# Substitutions in an antibody Fv against ribosomal protein uS17

The target is uS17, an RNA-binding protein of the small ribosomal subunit. The modelled site lay mostly along its β-strands, where hydrophobic side chains sit among lysines and arginines.

Target sequence: MTADRNMRRTVVGRVVSDKMDKTIVVLVETYKTHPLYGKRMKFSKKFKAHDENNTAKVGDIVEIMETRPLSKDKRFRLVRIVEEAVIV

Starting Fv: VH: QVQLVQSGAEVKKPGASVKVSCKGSGYYYLNYDDHWVRQAPGQRLEWIGEIDLLFDFLYYNQKFKGRVTLTVDISASTAYMELSSLRSEDTAVYYCARSNNFFKEDDAFDVWGQGTLVTVSS VL: DVVMTQSPLSLPVTPGEPASISCRSSQSLLDSNGKNLLNWYLQKPGQSPQLLIYGASNRFSGVPDRFSGSGSGTDFTLKISRVEAEDVGVYYCMQTLQRPYTFGQGTKVEIK

A model of the two together, with the target as the first chain:
């Protein structure tokens, strides 16, 4: 089964933008001690992902997978929603 | 199932190098850092360093400065630790471990490899 | 380097009785968010270490509730409310506030 190959090209993160048609921005962030400054700091990375059916919304936890470039900045696609956002 | 599978035991002479592999499976590989830890016979655990390609972290314990190299082959979901200029005191079990980059967990090592015995003897 | 000191180094126990392991750091392990960056591991005989407690007091998934962690700053404790035979092994605390990450000497828990 090739599931493990797909997982190594897959990132799980939180949707922080759904404003563009068929495109979401997904954030992955962590806290780590900076090696030079010695302080706990937030590190983050954003990914643009293709969402063909506009299904993901801001706050959703999503699985995105690396794919061939769909545009110069879009190299990922939405695979599934792992956890839906809490509506307040 | 989530696992880290390491390469087999090695016997080396002083001055040689060793390269230990650690293949991850069953999880979102890019969401985790790779760490290396060793344990000499009867001694405490000793952290060697970490590598994370997602956030470009690469850090070595100064004790191993100049002798250790950590790399990752993402296409194979495999991390590598190479230790050069081996000495008898480098005889130890070498472990890989992962820590979570996604949910802001403390750098807790939630999954460990089975360990690789490296024996350095003349 | 942050020095981690455990006591006792050897802890013979009778099954069913409580056990307590101390871990002291040479500097505070509180981060800027008020979290204690201290983890506890158990290494059973012949096995790799396994995570028990993270953030000083949070039980990792699947860890029995007889294990609890407490403490803050420089003084931390792992408690086992009722020791079972499968709890034998060496317990390590580890700090992740400052690189290099460092472990305590280990506390060997064994049945007497």
């Amino acid at each position: 089964m090739t599931a493990d190959r797909n997982m190594r090209r897959t990132v799980v993160g939180r949707v922080v933008s759904d404003k563009m048609d068929k495109t979401i921005v997904v954030l992955v962030e962590t806290y780590k001690t900076h090696p030079l400054y010695g302080k706990r700091m937030k590190f983050s990375k954003k990914f643009k992902a293709h969402d063909e059916n506009n299904t993901a919304k801001v706050g959703d936890i999503v699985e995105i997978m690396e794919t061939r470039p769909l545009s110069k900045d879009k190299r990922f696609r939405l695979v599934r929603i792992v956890e839906e956002a809490v509506i307040v | 199932q989530v696992q880290l599978v390491q390469s087999g035991a090695e016997v080396k002479k002083p001055g040689a190098s060793v390269k230990v592999s650690c293949k991850g499976s069953g999880y979102y590989y890019l969401n985790y850092d790779d760490h290396w830890v060793r344990q000499a016979p009867g001694q405490r655990l000793e952290w060697i360093g970490e590598i994370d390609l997602l956030f470009d972290f690469l850090y070595y314990n100064q004790k191993f400065k100049g002798r250790v190299t950590l790399t990752v082959d993402i296409s194979a979901s495999t991390a590598y630790m190479e230790l050069s200029s081996l000495r008898s005191e480098d005889t130890a079990v070498y472990y890989c471990a992962r820590s979570n980059n996604f949910f802001k967990e403390d750098d807790a090592f939630d999954v460990w490899g089975q360990g690789t015995l490296v024996t350095v003897s003349s | 380097d942050v020095v981690m000191t455990q006591s006792p180094l050897s802890l013979p126990v009778t099954p069913g009785e409580p056990a307590s392991i101390s871990c002291r750091s040479s500097q505070s392990l509180l981060d800027s968010n008020g979290k204690n960056l201290l983890n506890w591991y158990l290494q059973k005989p012949g096995q790799s270490p396994q995570l028990l407690i993270y953030g000083a007091s949070n039980r990792f998934s699947g860890v029995p509730d007889r294990f609890s962690g407490s403490g803050s700053g420089t003084d931390f404790t792992l408690k086992i409310s009722r020791v079972e035979a499968e709890d034998v092994g060496v317990y390590y605390c580890m700090q992740t506030l400052q690189r290099p990450y460092t472990f305590g000497q280990g506390t060997k828990v064994e049945i007497k």

Residues are numbered sequentially along each chain, not by an antibody scheme. All structures and binding outcomes were computed, not measured.

## Heavy-chain N101T

Heavy-chain N101, in CDR-H3, grazed target V28, E29, T30 and K32. Predicted binding after N101T was worse than that of the starting design, which remained the running best. No reliable pose emerged, but threonine's branch close to the backbone may have suited this loop poorly.

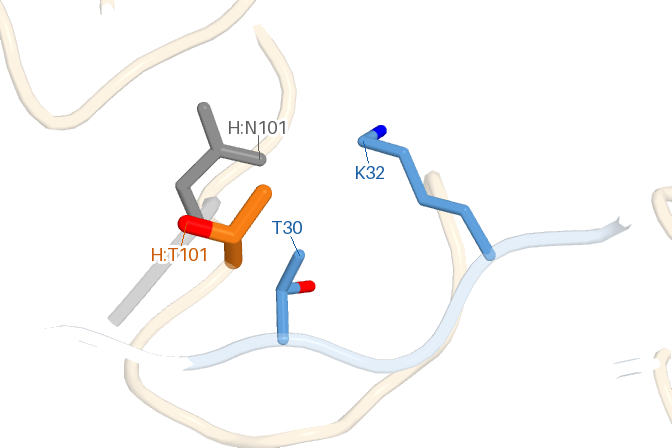
Heavy-chain N101T laid onto the earlier pose, with the old side chain gray, the new one orange, and target T30 and K32 blue. In every panel, a dashed line is a polar contact in that particular model; some don't hold up in repeat predictions, and the text doesn't count them.

## Heavy-chain F55W

Heavy-chain F55, in CDR-H2, rested on two target stretches, V28 to T30 and F43 to K45. F55W was predicted to be highly detrimental to binding and was dropped. The variant could not be placed with confidence; the larger indole probably did not fit where the phenyl ring had.

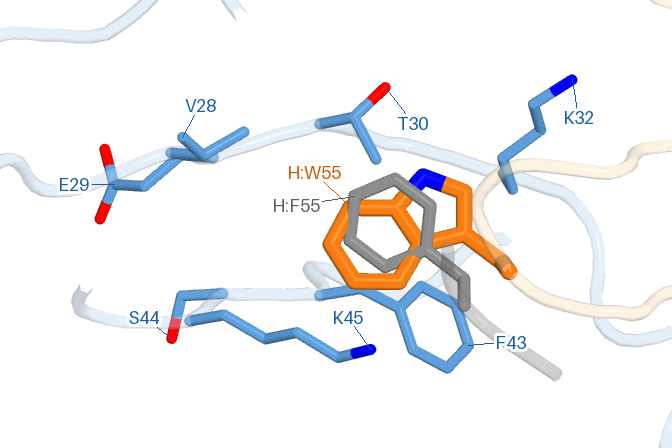
Heavy-chain F55W with target V28 to T30, K32 and F43 to K45.

## Heavy-chain N31V

Heavy-chain N31, in CDR-H1, lay against target V11 and V12 and hydrogen-bonded to the V12 backbone. Where N31V was made, predicted affinity slipped, so asparagine stayed. The new pose was uncertain, but valine's side chain cannot form that bond, a plausible cause.

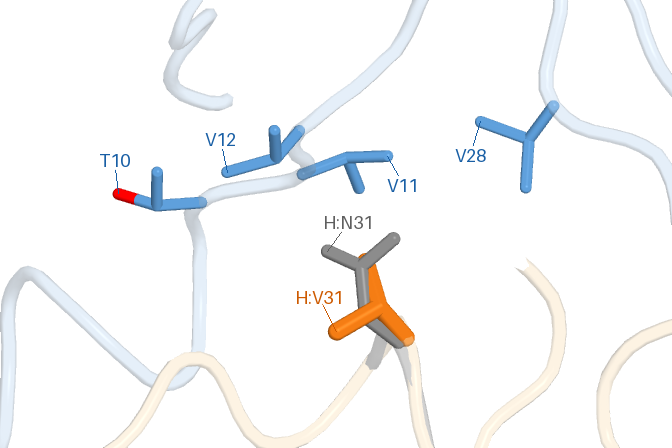
Heavy-chain N31V laid onto the earlier pose, with target T10, V11, V12 and V28.

## Light-chain L97W

Light-chain L97, in CDR-L3, contacted target R40 and made a backbone hydrogen bond to target T33. The computed verdict on L97W was a roughly equivalent binder, and it was not kept. Tryptophan only brushed T33, while heavy-chain L54 traded packing against target V28 for a backbone hydrogen bond to target K45. Leucine's contacts here appeared dispensable.

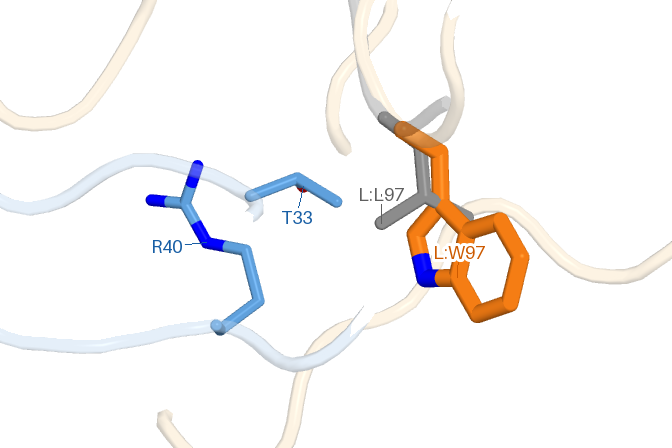
Light-chain L97W with target T33 and R40.

## Light-chain D31W

Light-chain D31, in CDR-L1, formed a salt bridge with target R40. The D31W variant was little different from the running best in predicted binding and was set aside. Tryptophan lay against target Y31 and R40. The heavy chain gained contacts with target E29, K45 and I87 but lost its D107 salt bridge to target K32, so gains and losses may have cancelled.

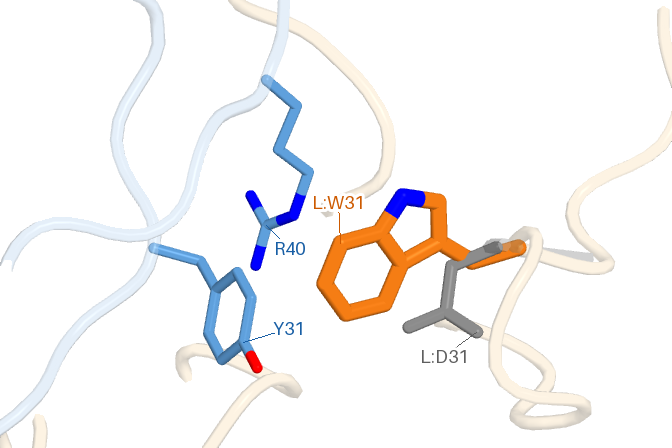
Light-chain D31W, with the old binder laid onto the new pose beside target Y31 and R40.

## Heavy-chain F102W

Heavy-chain F102, in CDR-H3, sat against target V12. F102W weakened modelled binding and was rejected. With no dependable pose, the cause was unclear, though the extra bulk may have been hard to accommodate.

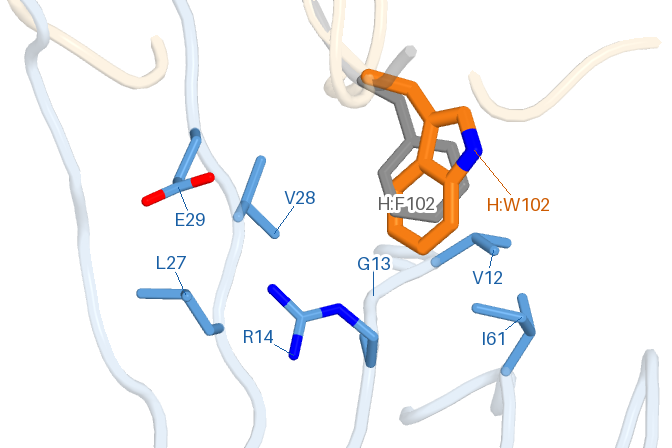
Heavy-chain F102W with target V12 to R14, L27 to E29 and I61.

## Heavy-chain F57E

Heavy-chain F57, in CDR-H2, leaned on target K32 and F43. Predicted binding after F57E was far worse than that of the running best, which stood. The complex had no reliable pose. Glutamate could in principle pair with the lysine, but it probably could not replace the ring's nonpolar contact.

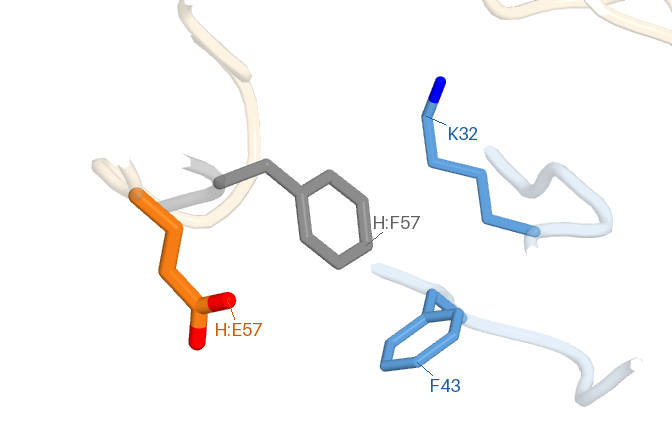
Heavy-chain F57E laid onto the earlier pose, with target K32 and F43.

## Heavy-chain L54W

Heavy-chain L54, in CDR-H2, touched target V28. L54W was predicted to be strongly detrimental and was discarded. Its contacts could not be assigned with confidence; as at neighbouring position 55, tryptophan may have been too large.

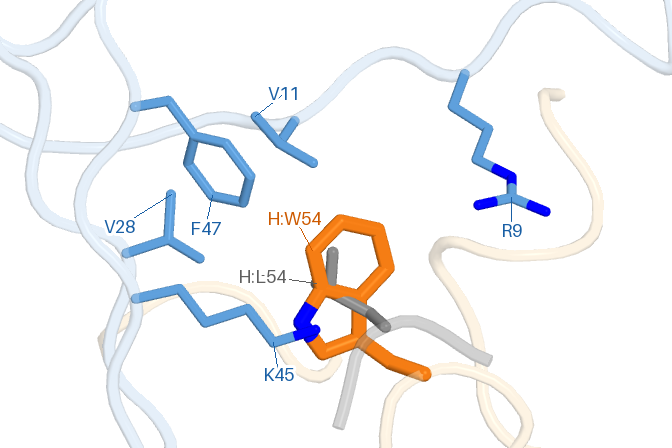
Heavy-chain L54W with target R9, V11, V28, K45 and F47.

## Heavy-chain D106A

Heavy-chain D106, in CDR-H3, had no consistent contact with the target. With D106A, predicted affinity climbed, and this variant became the running best.

Alanine only grazed target R40, but other contacts changed. Heavy-chain D56 gained a salt bridge and heavy-chain L54 a backbone hydrogen bond, both to target K45, and heavy-chain N101 settled against target T30. Heavy-chain Y28, L54 and D107 lost interactions with target T10, V28 and K32, respectively. Removing a carboxylate that lacked a target partner may have let the loops seat more favorably.

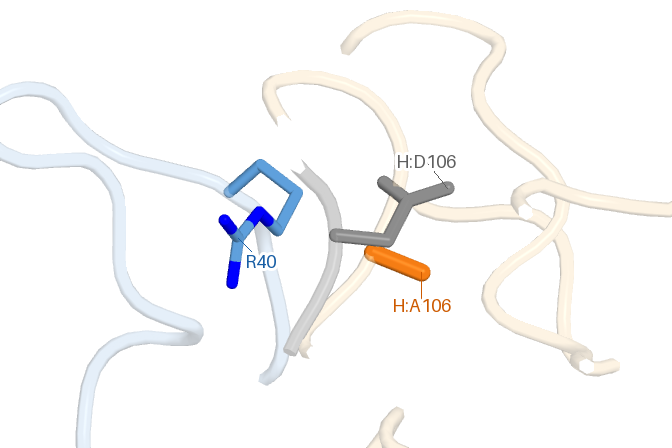
Heavy-chain D106A, with the old binder laid onto the new pose beside target R40.

## Light-chain Y101L

Light-chain Y101, in CDR-L3, made only glancing contact with target T33. The computed verdict on Y101L was a severely impaired binder, so tyrosine stayed. No trustworthy pose emerged, and so slight a contact does not explain the loss. The ring may have supported neighbouring loops.

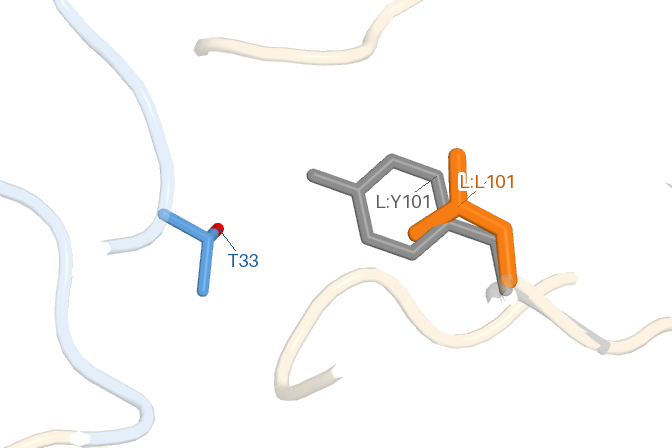
Light-chain Y101L laid onto the earlier pose, with target T33.

## Heavy-chain F55T

Heavy-chain F55 still spanned target V28 to T30 and F43 to K45. The F55T variant was predicted to be a much weaker binder than the running best and was dropped. Its placement was uncertain, but threonine was probably too small to cover both stretches.

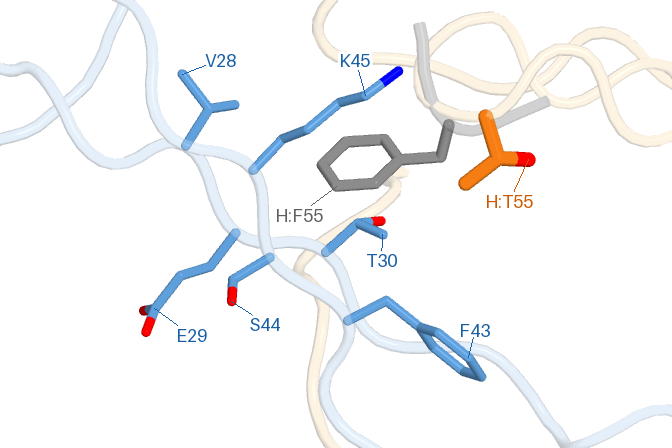
Heavy-chain F55T laid onto the earlier pose, with target V28 to T30 and F43 to K45.

## Heavy-chain Y29S

Heavy-chain Y29, in CDR-H1, lay against target R8 and shared a backbone hydrogen bond with target M7. Y29S strengthened modelled binding and was carried forward with D106A.

Serine just reached target T10, and the pose shifted. Heavy-chain Y27 now rested on target R8, T10 and M65, while heavy-chain Y28 lost its contacts with target V12 and E63. The smaller residue probably helped indirectly, by allowing this rearrangement.

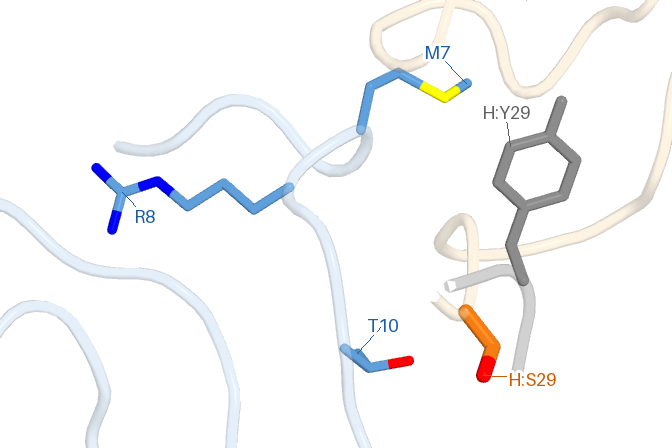
Heavy-chain Y29S with target M7, R8 and T10.

## Light-chain N33T

Light-chain N33, in CDR-L1, brushed target Y31. Predicted binding after N33T was on par with that of the running best, which was retained. Threonine made fuller contact with that tyrosine, and light-chain R99 reached target P35, but these additions apparently mattered little.

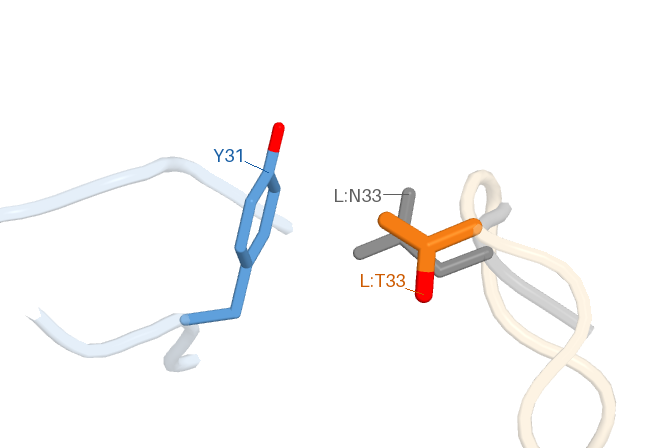
Light-chain N33T with target Y31.

## Heavy-chain D33F

Heavy-chain D33, in CDR-H1, formed a salt bridge with target K32. D33F was predicted to be about neutral for binding and was not adopted. Phenylalanine lay against K32, and heavy-chain D52 also lost its salt bridge to that lysine. Nonpolar contact may have offset the lost charge pairs.

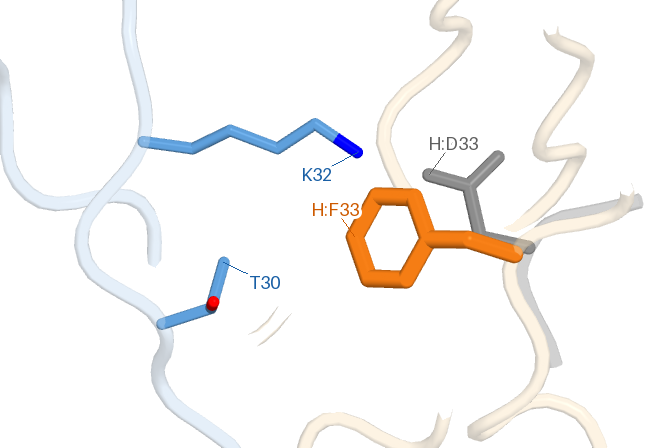
Heavy-chain D33F with target T30 and K32.

## Heavy-chain F55S

In the running best, heavy-chain F55 contacted target T30, F43 and S44. Where F55S was made, predicted affinity fell sharply, so phenylalanine stayed. Serine kept only F43. Other CDR-H2 residues gained contacts along target K32 to H34, but light-chain D31 and L37 lost hold of target R40, suggesting that the ring helped position the whole Fv.

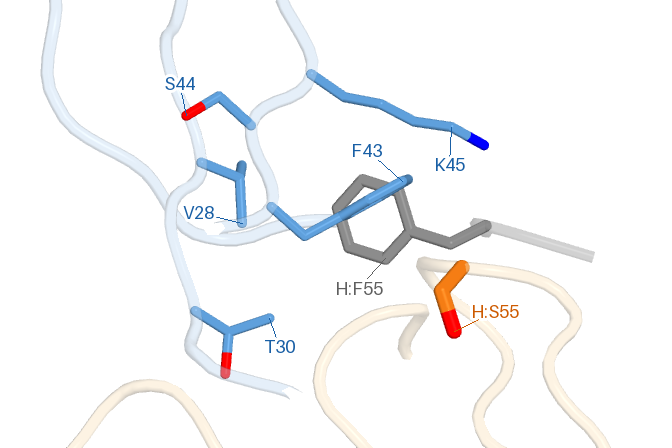
Heavy-chain F55S with target V28, T30 and F43 to K45.

## Heavy-chain F57V

Heavy-chain F57 now rested on target K32 and P35. The computed verdict on F57V was an impaired binder, and it was rejected. Valine made no lasting target contact, although other heavy-chain residues gained contacts with target R8, V11 and K32. Together with F57E, this suggested that the position needed the ring's reach as well as its hydrophobicity.

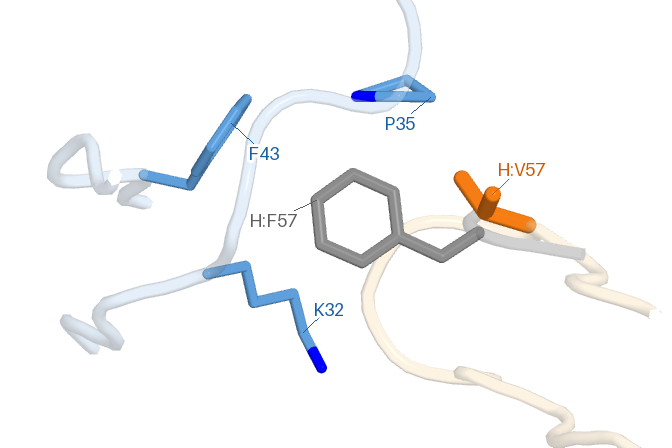
Heavy-chain F57V with target K32, P35 and F43.

## Heavy-chain D33V

Heavy-chain D33 was still paired with target K32, as were heavy-chain E50 and D52. The D33V variant was predicted to be a stronger binder than the running best and replaced it.

Valine scarcely touched K32. That lysine lost its bridge to heavy-chain E50 but gained packing from heavy-chain F55 and a hydrogen bond from heavy-chain N101. Heavy-chain D107 paired with target R40, while heavy-chain F103 left target V12. Since D33F had also been tolerated, the acid was probably redundant, and the smaller valine may have left more room for the lysine's other partners.

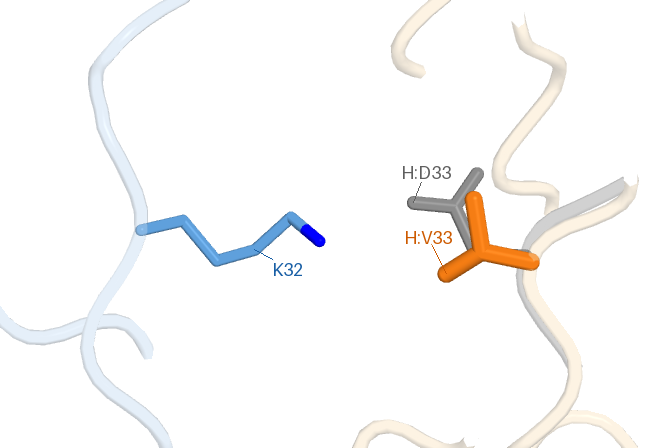
Heavy-chain D33V with target K32.

## Heavy-chain Y27Q

Heavy-chain Y27, in CDR-H1, lay across target R8, T10 and M65. Y27Q left modelled binding about as it was and was not carried forward. Glutamine kept only M65. A backbone hydrogen bond from heavy-chain L54 to target K45 and a salt bridge from heavy-chain D107 to target K32 may have compensated.

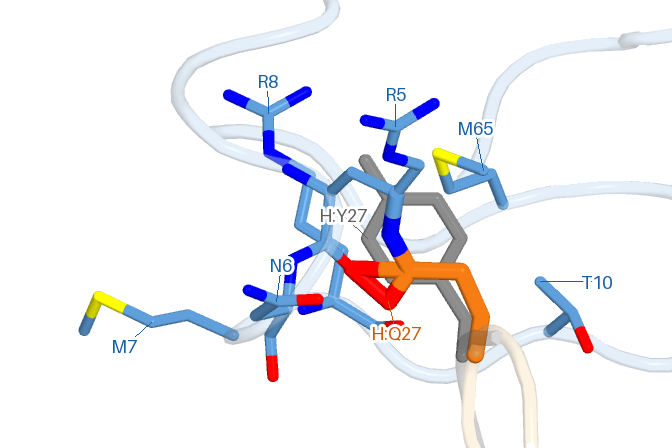
Heavy-chain Y27Q with target R5 to R8, T10 and M65.

## The design with heavy-chain Y29S, D33V and D106A

The overall best design carried these three substitutions. Its predicted binding was far better than that of the start, and its interface was modelled with confidence.

Final Fv: VH: QVQLVQSGAEVKKPGASVKVSCKGSGYYSLNYVDHWVRQAPGQRLEWIGEIDLLFDFLYYNQKFKGRVTLTVDISASTAYMELSSLRSEDTAVYYCARSNNFFKEADAFDVWGQGTLVTVSS VL: DVVMTQSPLSLPVTPGEPASISCRSSQSLLDSNGKNLLNWYLQKPGQSPQLLIYGASNRFSGVPDRFSGSGSGTDFTLKISRVEAEDVGVYYCMQTLQRPYTFGQGTKVEIK

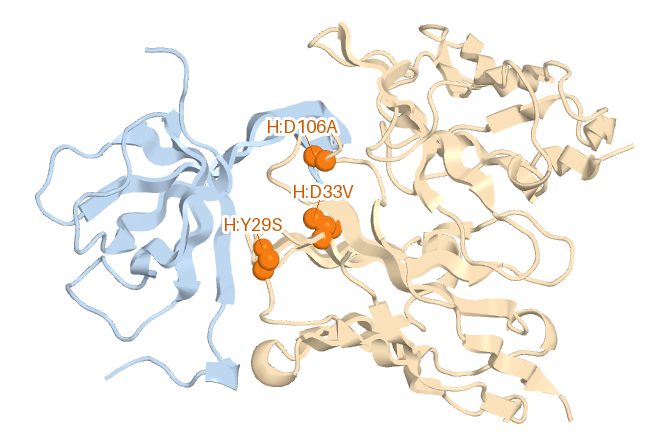
The final complex, with the target pale blue, the binder pale orange and the substituted side chains as orange spheres.

## What this target wants from a binder

The predictions favored a closely fitted hydrophobic core in CDR-H2: heavy-chain L54 against target V28, K45 and F47, and heavy-chain F55 and F57 around target K32 and F43. Phenylalanine outperformed both larger and smaller replacements at 55, and both glutamate and valine at 57. Around this core, the models favored heavy-chain N31 and N101 for hydrogen bonding, heavy-chain F102 against target V12, and tyrosine at light-chain 101.

Although the site is basic, acidic residues did not always help. Alanine at heavy-chain 106 and valine at heavy-chain 33 were preferred to aspartate, and serine to tyrosine at heavy-chain 29. Each hardly touched the target and seemed to act through other residues. Light-chain 31, 33 and 97 and heavy-chain 27 each tolerated the one substitution tried.

The predictions argued against tryptophan at heavy-chain 54, 55 or 102, against β-branched replacements for heavy-chain N31 or N101, and against removing the rings at heavy-chain 55 and 57 or light-chain 101.